# Designing an antibody Fv against a transcriptional regulator

Target, a transcriptional regulator or one domain of it: MCCLLDALSETQGEWRHGYDLMKATGLLSGTLYPLLMRMTEQGLVEAEWREPAQPGRPARHAYRLTSAGTALARDLAGSAPGQPFKGALA

Starting Fv, numbered sequentially along each chain: VH: EVQLQESGAELVRPGTSVKMSCKAAGYTIEKLIIGWVKQRPGHGLEWIGDIFFGDGNTNYNEKFKGKATLTADTSSSTAYMQLSSLTSEDSALYYCARGDFDSLGIMDYWGQGTLVTVSA VL: DIVMTQSPASLSASVGETVTITCRASENINTLLTWYQQKQGKSPQLLVYNAKTLYEGVPSRFSGSGSGTQFSLKINSLQPEDFGSYYCQHIYFFPRTFGTGTKLEIK

Modelled complex:
Amino acid sequence: MCCLLDALSETQGEWRHGYDLMKATGLLSGTLYPLLMRMTEQGLVEAEWREPAQPGRPARHAYRLTSAGTALARDLAGSAPGQPFKGALA
Amino acid sequence: EVQLQESGAELVRPGTSVKMSCKAAGYTIEKLIIGWVKQRPGHGLEWIGDIFFGDGNTNYNEKFKGKATLTADTSSSTAYMQLSSLTSEDSALYYCARGDFDSLGIMDYWGQGTLVTVSA
Amino acid sequence: DIVMTQSPASLSASVGETVTITCRASENINTLLTWYQQKQGKSPQLLVYNAKTLYEGVPSRFSGSGSGTQFSLKINSLQPEDFGSYYCQHIYFFPRTFGTGTKLEIK
């Protein structure tokens, strides 16, 4: 199972930044961003540029589930509590 | 205010290696990305690669794999680039630039550059 | 690798003129395009990110536009401090290649 779907599901409707998602999932940065990009291309995640960490810095990229992503997360929560690939990425 | 301090100019011989530094100040180190860029006189900018302090992840332009090695020391907030097997083609100005992990590493502040001159 | 091609390679213009610089990507990069300004003898500086968003402190006479594979940087009413070189760069995928560059000179 994709632990990224679980992390995004915990805060449905809230925008999450990549660093927080990295910490919440335990994924390495080299795995996290390609996965987010792929999920965005598949219409499961939406991304938006939002307020910077402090004035004078570039905006931050934030993520949340789409309706399709939310539906997928619900389906997987009912049938697949964990996936072996989570351990293989650590 | 966040600043980048690059190491000083280097005059080196062909076939040797050089290691330059880029010290970041006043930034949240765990979210810091340092990118490295080559500029030769009369040429444009070439992206070499970057390094993320949060987990040590590196990304390289394939053109520079084997030439450049990127490392970071979190305790000193310093990123390093080593260039190996130097030739005259490596004579250039080398910039480090800072980006935020959450801003996809957009380089919003650049160091002054380290001039490397490779001379027989 | 995604190839970024800028045009023109150089141009001359007078203070007060309006100029447009273009950047073409060999593949769709959505809006993940940055513009940098490099004044002679200085480090590059961030000008625009996400194709259209001005970095803080950048004068409103600069504007970015485009998406996909075609992008433009427009400078209205050129000022003396605007002369130098301009580079686009994509951040869509690795390597994060720069455009070929545009040199803007005083006429």

All structures and binding effects described here come from computational prediction, not laboratory testing.

## The CDR loops and the target surface

For the binder carrying heavy L104H/D108L and light Y55R, predicted association is disfavored relative to the parent sequence, here the starting Fv. Heavy His104 keeps leucine's packing and adds hydrogen bonds to target His61 and Tyr63. However, heavy Leu108 cannot form aspartate's salt bridge with target Arg57, and light Arg55 loses tyrosine's hold on target Gly56, Arg57 and Pro58. These losses probably outweigh the gains.

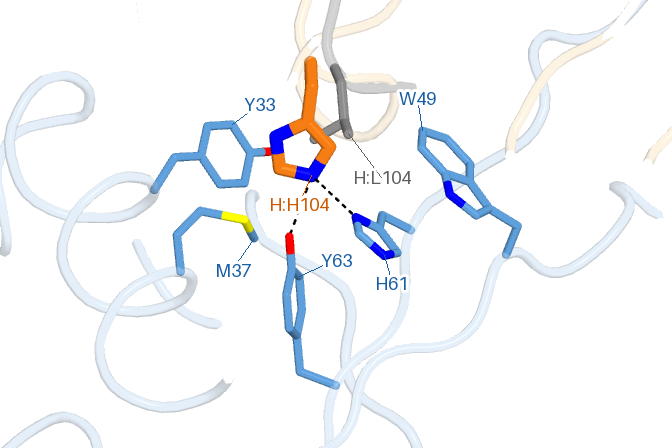
Heavy L104H near target Tyr33, Trp49, His61 and Tyr63, with the old side chain gray, the new one orange and the target blue. These views use one predicted model apiece and draw its polar contacts as dashes; the text follows the consensus of the predictions, so the two can differ.

The heavy N57D and light F94Y variant is predicted to bind tighter than the parent sequence. Heavy Asn57 only grazed the target, whereas aspartate packs against target Leu28 and hydrogen-bonds to the Gly30 backbone. Light position 94, previously without steady contact, now rests on target Pro34. Either edit could be responsible, and both are carried forward.

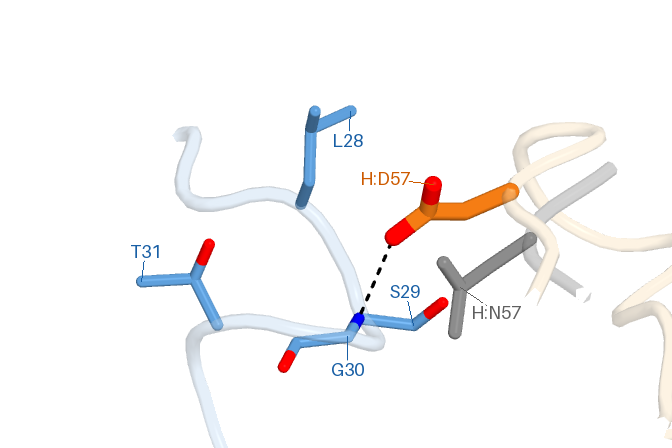
Heavy N57D beside target Leu28, Ser29 and Gly30.

Judged against this new parent sequence, heavy R98G/D108N confers diminished predicted binding. Glycine removes a positive charge near target Arg57, along with the packing there. Heavy Asn108 resembles aspartate in shape and still touches target Pro58, but being neutral it forfeits the salt bridge.

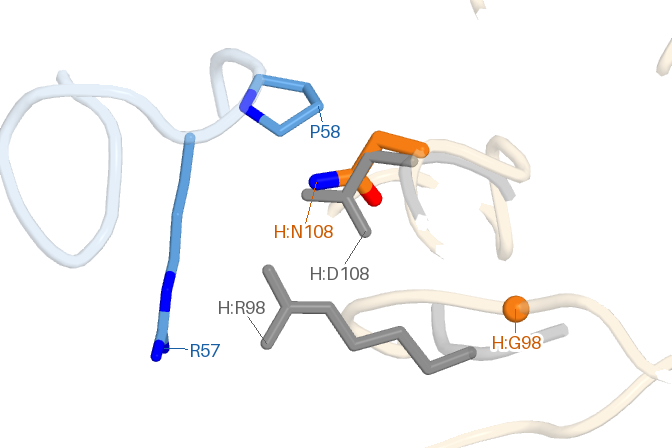
Heavy D108N/R98G beside target Arg57 and Pro58.

What the heavy K31G/D57A and light N30G variant does to modelled binding is reduce it. Heavy Gly31 gives up lysine's packing on target Tyr19, and heavy Ala57 loses the contacts with target Leu28 and Gly30. Light position 30 has no steady contact either way, so the shortened heavy side chains are the likelier cause.

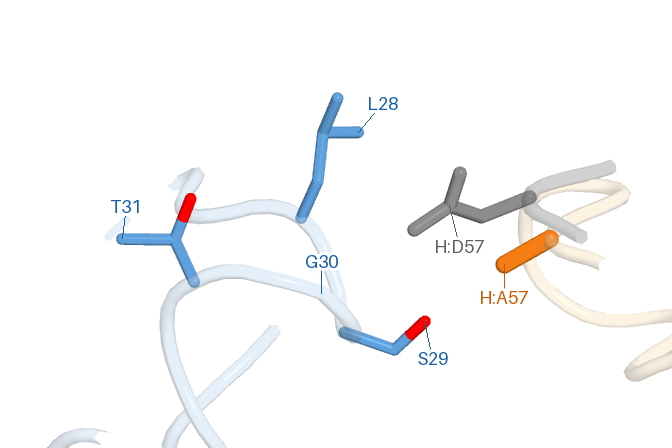
Heavy D57A beside target Leu28, Ser29 and Gly30.

The heavy K31V/G99T/I106Y variant loses a great deal of predicted affinity. No reliable bound arrangement emerges, so its contacts cannot be read. In the parent sequence, heavy Ile106 packs against target Trp49 and Pro58, and heavy Gly99 lies near target Arg57. Larger residues might crowd this region.

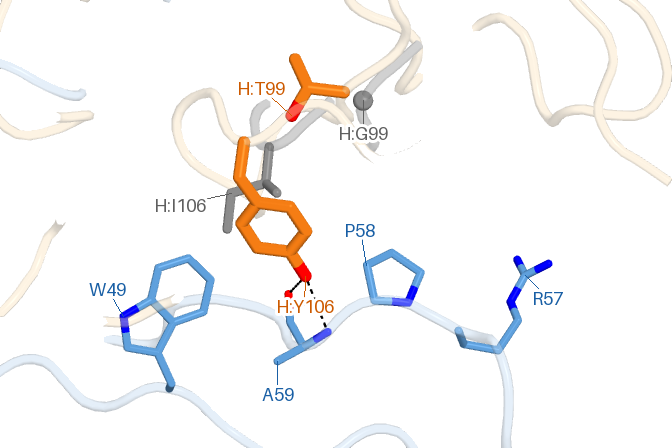
Heavy I106Y/G99T with target Trp49, Arg57 and Pro58.

With heavy K31G/D57N and light Y94F, association is predicted to be less favorable than for the parent sequence. Heavy Gly31 again scarcely reaches target Tyr19. The other edits restore starting residues, giving up contacts with target Leu28, Gly30 and Pro34.

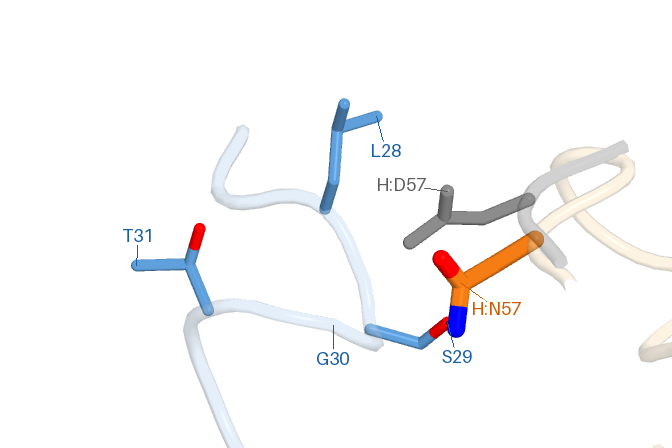
Heavy D57N beside target Leu28, Ser29 and Gly30.

## Around the target's Arg57 loop

The heavy G99W/D108P and light E56W variant is expected to bind far more weakly. Light Trp56 extends its packing from target Gly56 to Pro55, but heavy Trp99 finds no steady partner and heavy Pro108 loses the salt bridge to target Arg57. Replacing glycine and introducing proline may also distort CDR-H3.

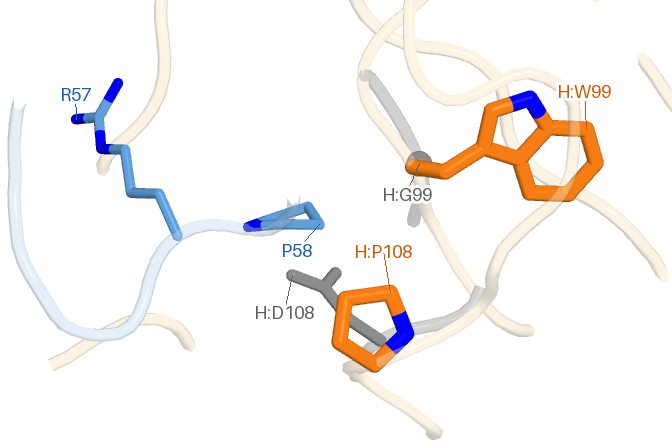
Heavy D108P/G99W beside target Arg57 and Pro58.

Against the parent sequence, heavy Y27F/D100Y with light F93Y lowers predicted binding. Heavy Tyr100 packs and hydrogen-bonds with target Arg57, which aspartate only brushed. Meanwhile, heavy Phe27 lacks the hydroxyl that bonded to that arginine, and light Tyr93 loses phenylalanine's contact with target Met37. The new contacts apparently fail to compensate.

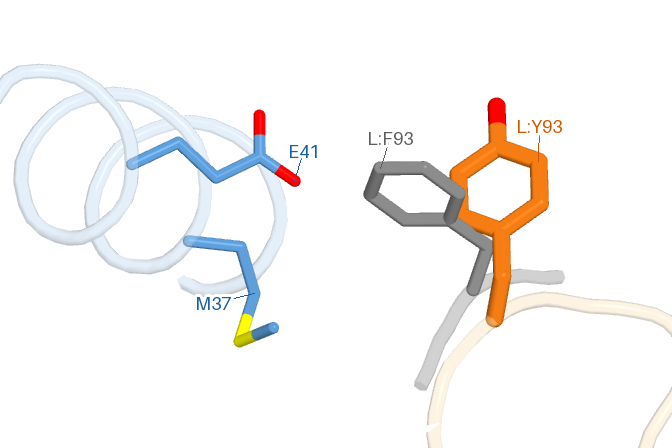
Light F93Y near target Met37 and Glu41.

What heavy E30D/I106L/D108E does to computed binding is essentially nothing. Heavy Glu108 preserves the salt bridge to target Arg57, heavy Leu106 still packs on target Trp49 and Pro58, and heavy Asp30 gains a hydrogen bond to target Tyr19. Conserving charge and hydrophobic character seems to be tolerated, but the parent sequence stays.

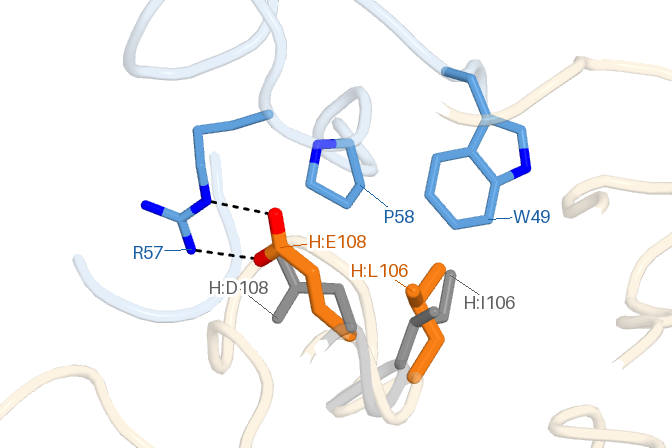
Heavy D108E/I106L beside target Trp49, Arg57 and Pro58.

## The target's helices

The heavy F101W/D108H variant suffers a large predicted loss of affinity. Heavy Phe101 nestles among target Gly18, Tyr19, Met22, Ser29, Leu32 and Tyr33. Tryptophan, perhaps too bulky, loses Gly18, Met22, Leu32 and the backbone-mediated hydrogen bond to Tyr33. Heavy His108 also drops the salt bridge, so neither edit can be blamed alone.

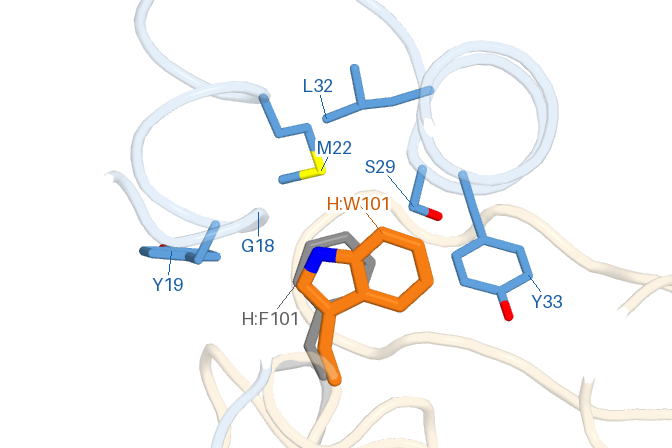
Heavy F101W among target Gly18, Tyr19, Met22, Ser29, Leu32 and Tyr33.

For the binder carrying heavy N59S/R98Q and light F93D, predicted association is favored over the parent sequence. Heavy Gln98 removes a like charge beside target Arg57, against which heavy Tyr109 now packs. Heavy position 59 remains marginal, and light Asp93 trades packing on target Met37 for a faint touch on Pro34. Reduced repulsion is plausible, though the contacts do not settle the cause. All three edits are carried forward.

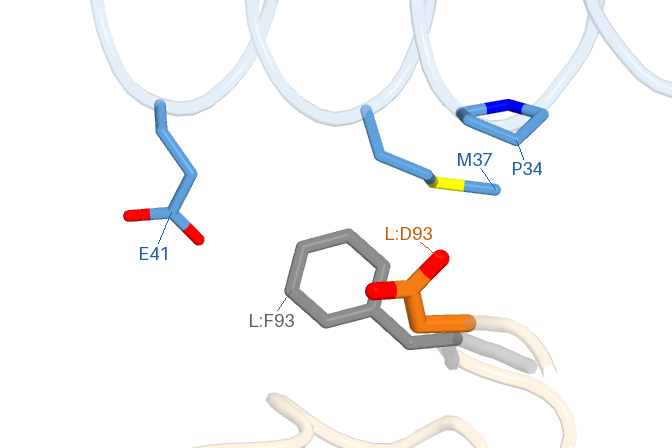
Light F93D near target Pro34, Met37 and Glu41.

The heavy F52L/S59N and light Y92F variant is predicted to bind tighter than that updated parent sequence. Heavy Leu52 keeps packing on target Tyr19 and Met22 but releases Ser29, which now hydrogen-bonds to heavy Asp57 and the restored heavy Asn59. Heavy Asp55 switches from that serine to a salt bridge with target Lys23. Light Phe92 exchanges a hydrogen bond to target Glu41 for packing on Met37 and Glu41. The smaller leucine may let CDR-H2 resettle, though no edit is tested alone. This variant becomes the parent sequence.

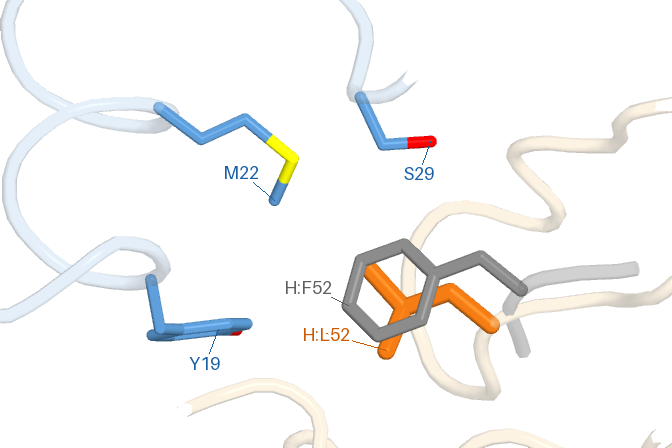
Heavy F52L beside target Tyr19, Met22 and Ser29.

## CDR-H3 and the light chain

Judged against the parent sequence, heavy S103K/Y109D confers greatly diminished predicted binding. Heavy Ser103 hydrogen-bonds to the backbone of target Pro58 and Ala59. Lysine keeps only the Pro58 bond and brings a positive charge toward target Arg60. Heavy Asp109 loses tyrosine's packing on target Arg57, so mere negative charge near this loop seems insufficient.

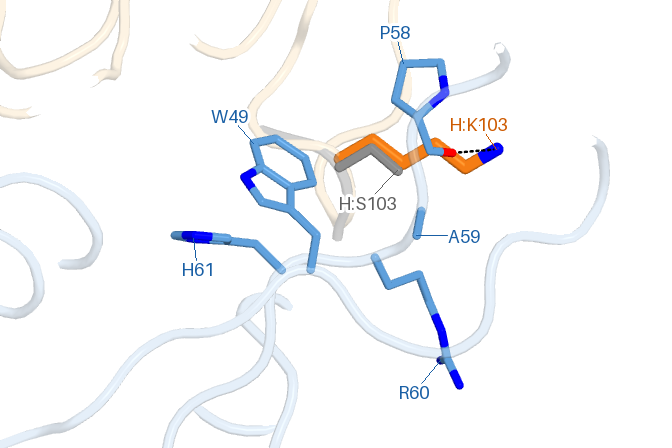
Heavy S103K beside target Pro58, Ala59 and Arg60.

What heavy L104Q/D108S with light Y49P does to modelled binding is reduce it sharply. Heavy Gln104 gains a hydrogen bond to target Tyr63 but loses leucine's packing on Met37 and Trp49. Heavy Ser108 disengages from the target. So does light Pro49, replacing a framework tyrosine that packed on target Trp49, Pro58 and Ala59. Several anchors thus vanish together.

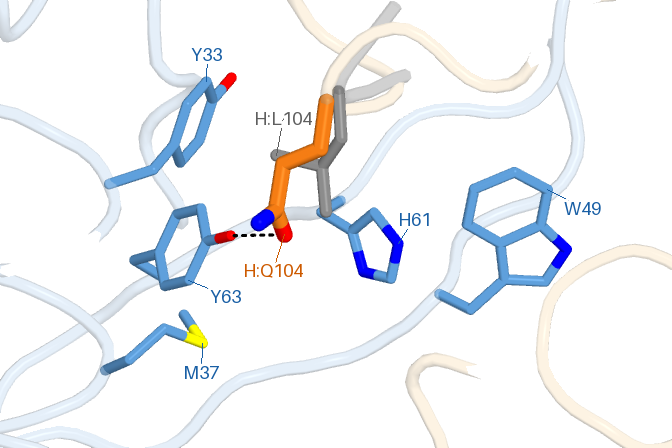
Heavy L104Q among target Tyr33, Met37, Trp49, His61 and Tyr63.

The heavy L104I and light D93E variant roughly keeps its predicted affinity and is not carried forward. Isoleucine loses target Met37 but retains Tyr33, Trp49 and His61, consistent with a site suited to aliphatic side chains. Light Glu93 lets go of target Pro34, suggesting that this contact matters little.

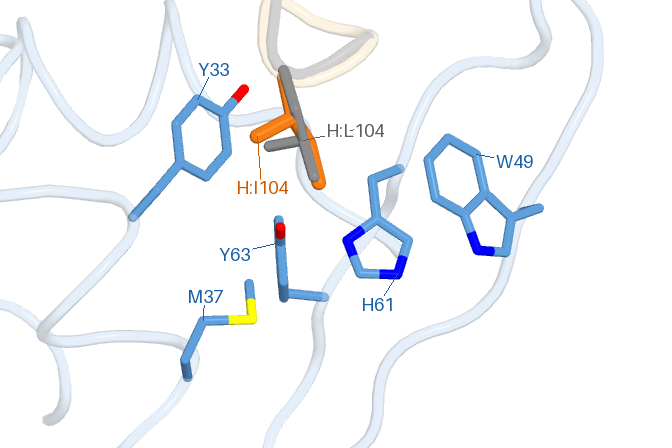
Heavy L104I among target Tyr33, Met37, Trp49 and His61.

With heavy D57S/Q98R and light Y94F, predicted association is on par with the parent sequence, which is retained. Heavy Ser57 keeps target Leu28 but loses the hydrogen bonds to Ser29. Light Phe94 still packs on target Gly30 and Pro34, and heavy Arg98 brings back both packing and like charge at target Arg57. Unless their effects cancel, none of the replaced residues is essential here.

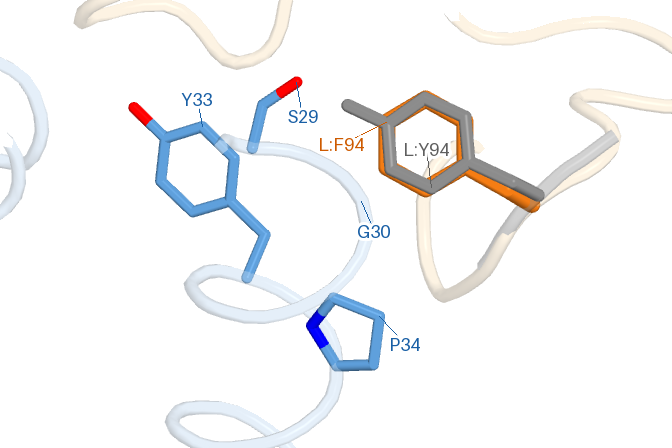
Light Y94F beside target Ser29, Gly30 and Pro34.

The heavy D100R/Y109Q and light Y55N variant is expected to bind more weakly than the parent sequence. Heavy Arg100 replaces a lightly contacting aspartate with a like charge near target Arg60. Heavy Gln109 and light Asn55 lose their tyrosines' packing on target Arg57, and the latter also loses Pro58. Repulsion and lost aromatic contact may both contribute.

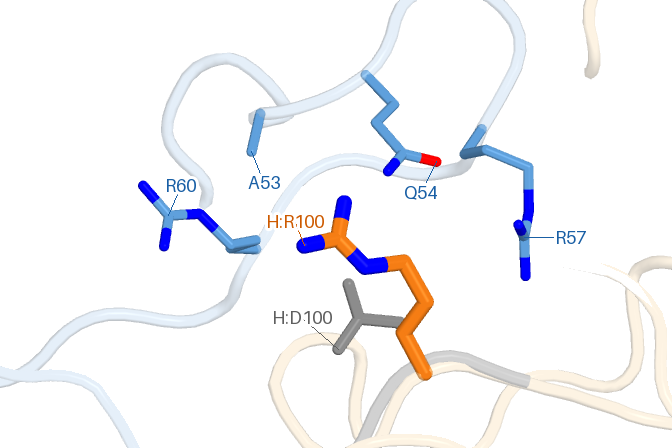
Heavy D100R near target Ala53, Arg57 and Arg60.

## What the target wants

The best design carries heavy F52L/N57D/R98Q and light Y92F/F93D/F94Y. It is predicted to bind far better than the starting Fv, with a confidently modelled interface.

Final Fv: VH: EVQLQESGAELVRPGTSVKMSCKAAGYTIEKLIIGWVKQRPGHGLEWIGDILFGDGDTNYNEKFKGKATLTADTSSSTAYMQLSSLTSEDSALYYCAQGDFDSLGIMDYWGQGTLVTVSA VL: DIVMTQSPASLSASVGETVTITCRASENINTLLTWYQQKQGKSPQLLVYNAKTLYEGVPSRFSGSGSGTQFSLKINSLQPEDFGSYYCQHIFDYPRTFGTGTKLEIK

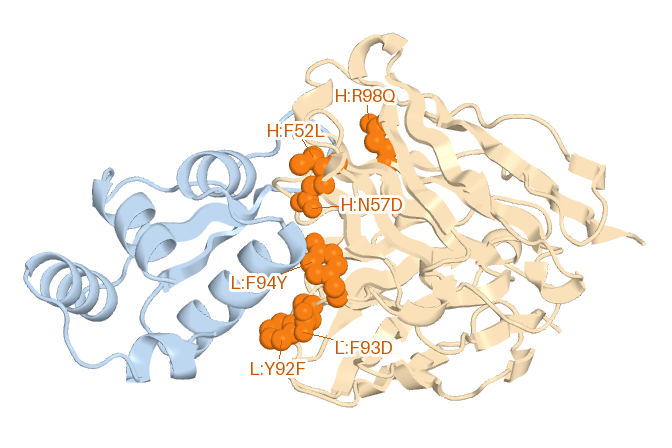
The final complex, with the target pale blue, the binder pale orange and side chains that differ from the start as orange spheres.

The predictions favor a conserved CDR-H3 core: heavy Phe101 against the target's helices, leucine or isoleucine at heavy 104 and 106 beside target Trp49, and small heavy Ser103 bonding to the target backbone. Heavy Asp102, never edited, bonds to the backbone of target Gly18, Tyr19 and His61.

At the target's Arg57 loop, they favor an acid at heavy 108, either aspartate or glutamate, with tyrosines at heavy 109, light 49 and light 55. Along the helices, the best combination places heavy Lys31 and Leu52 on target Tyr19, polar heavy 57 and 59 near Ser29, heavy Asp55 by Lys23, and aromatic light 92 and 94 on Met37 and Pro34.

The predictions argue against removing the negative charge at heavy 108, enlarging heavy Gly99 or Phe101, making heavy 104 polar, or adding positive charge near target Arg60. Because the edits always come in groups, these preferences remain inferences from combined changes.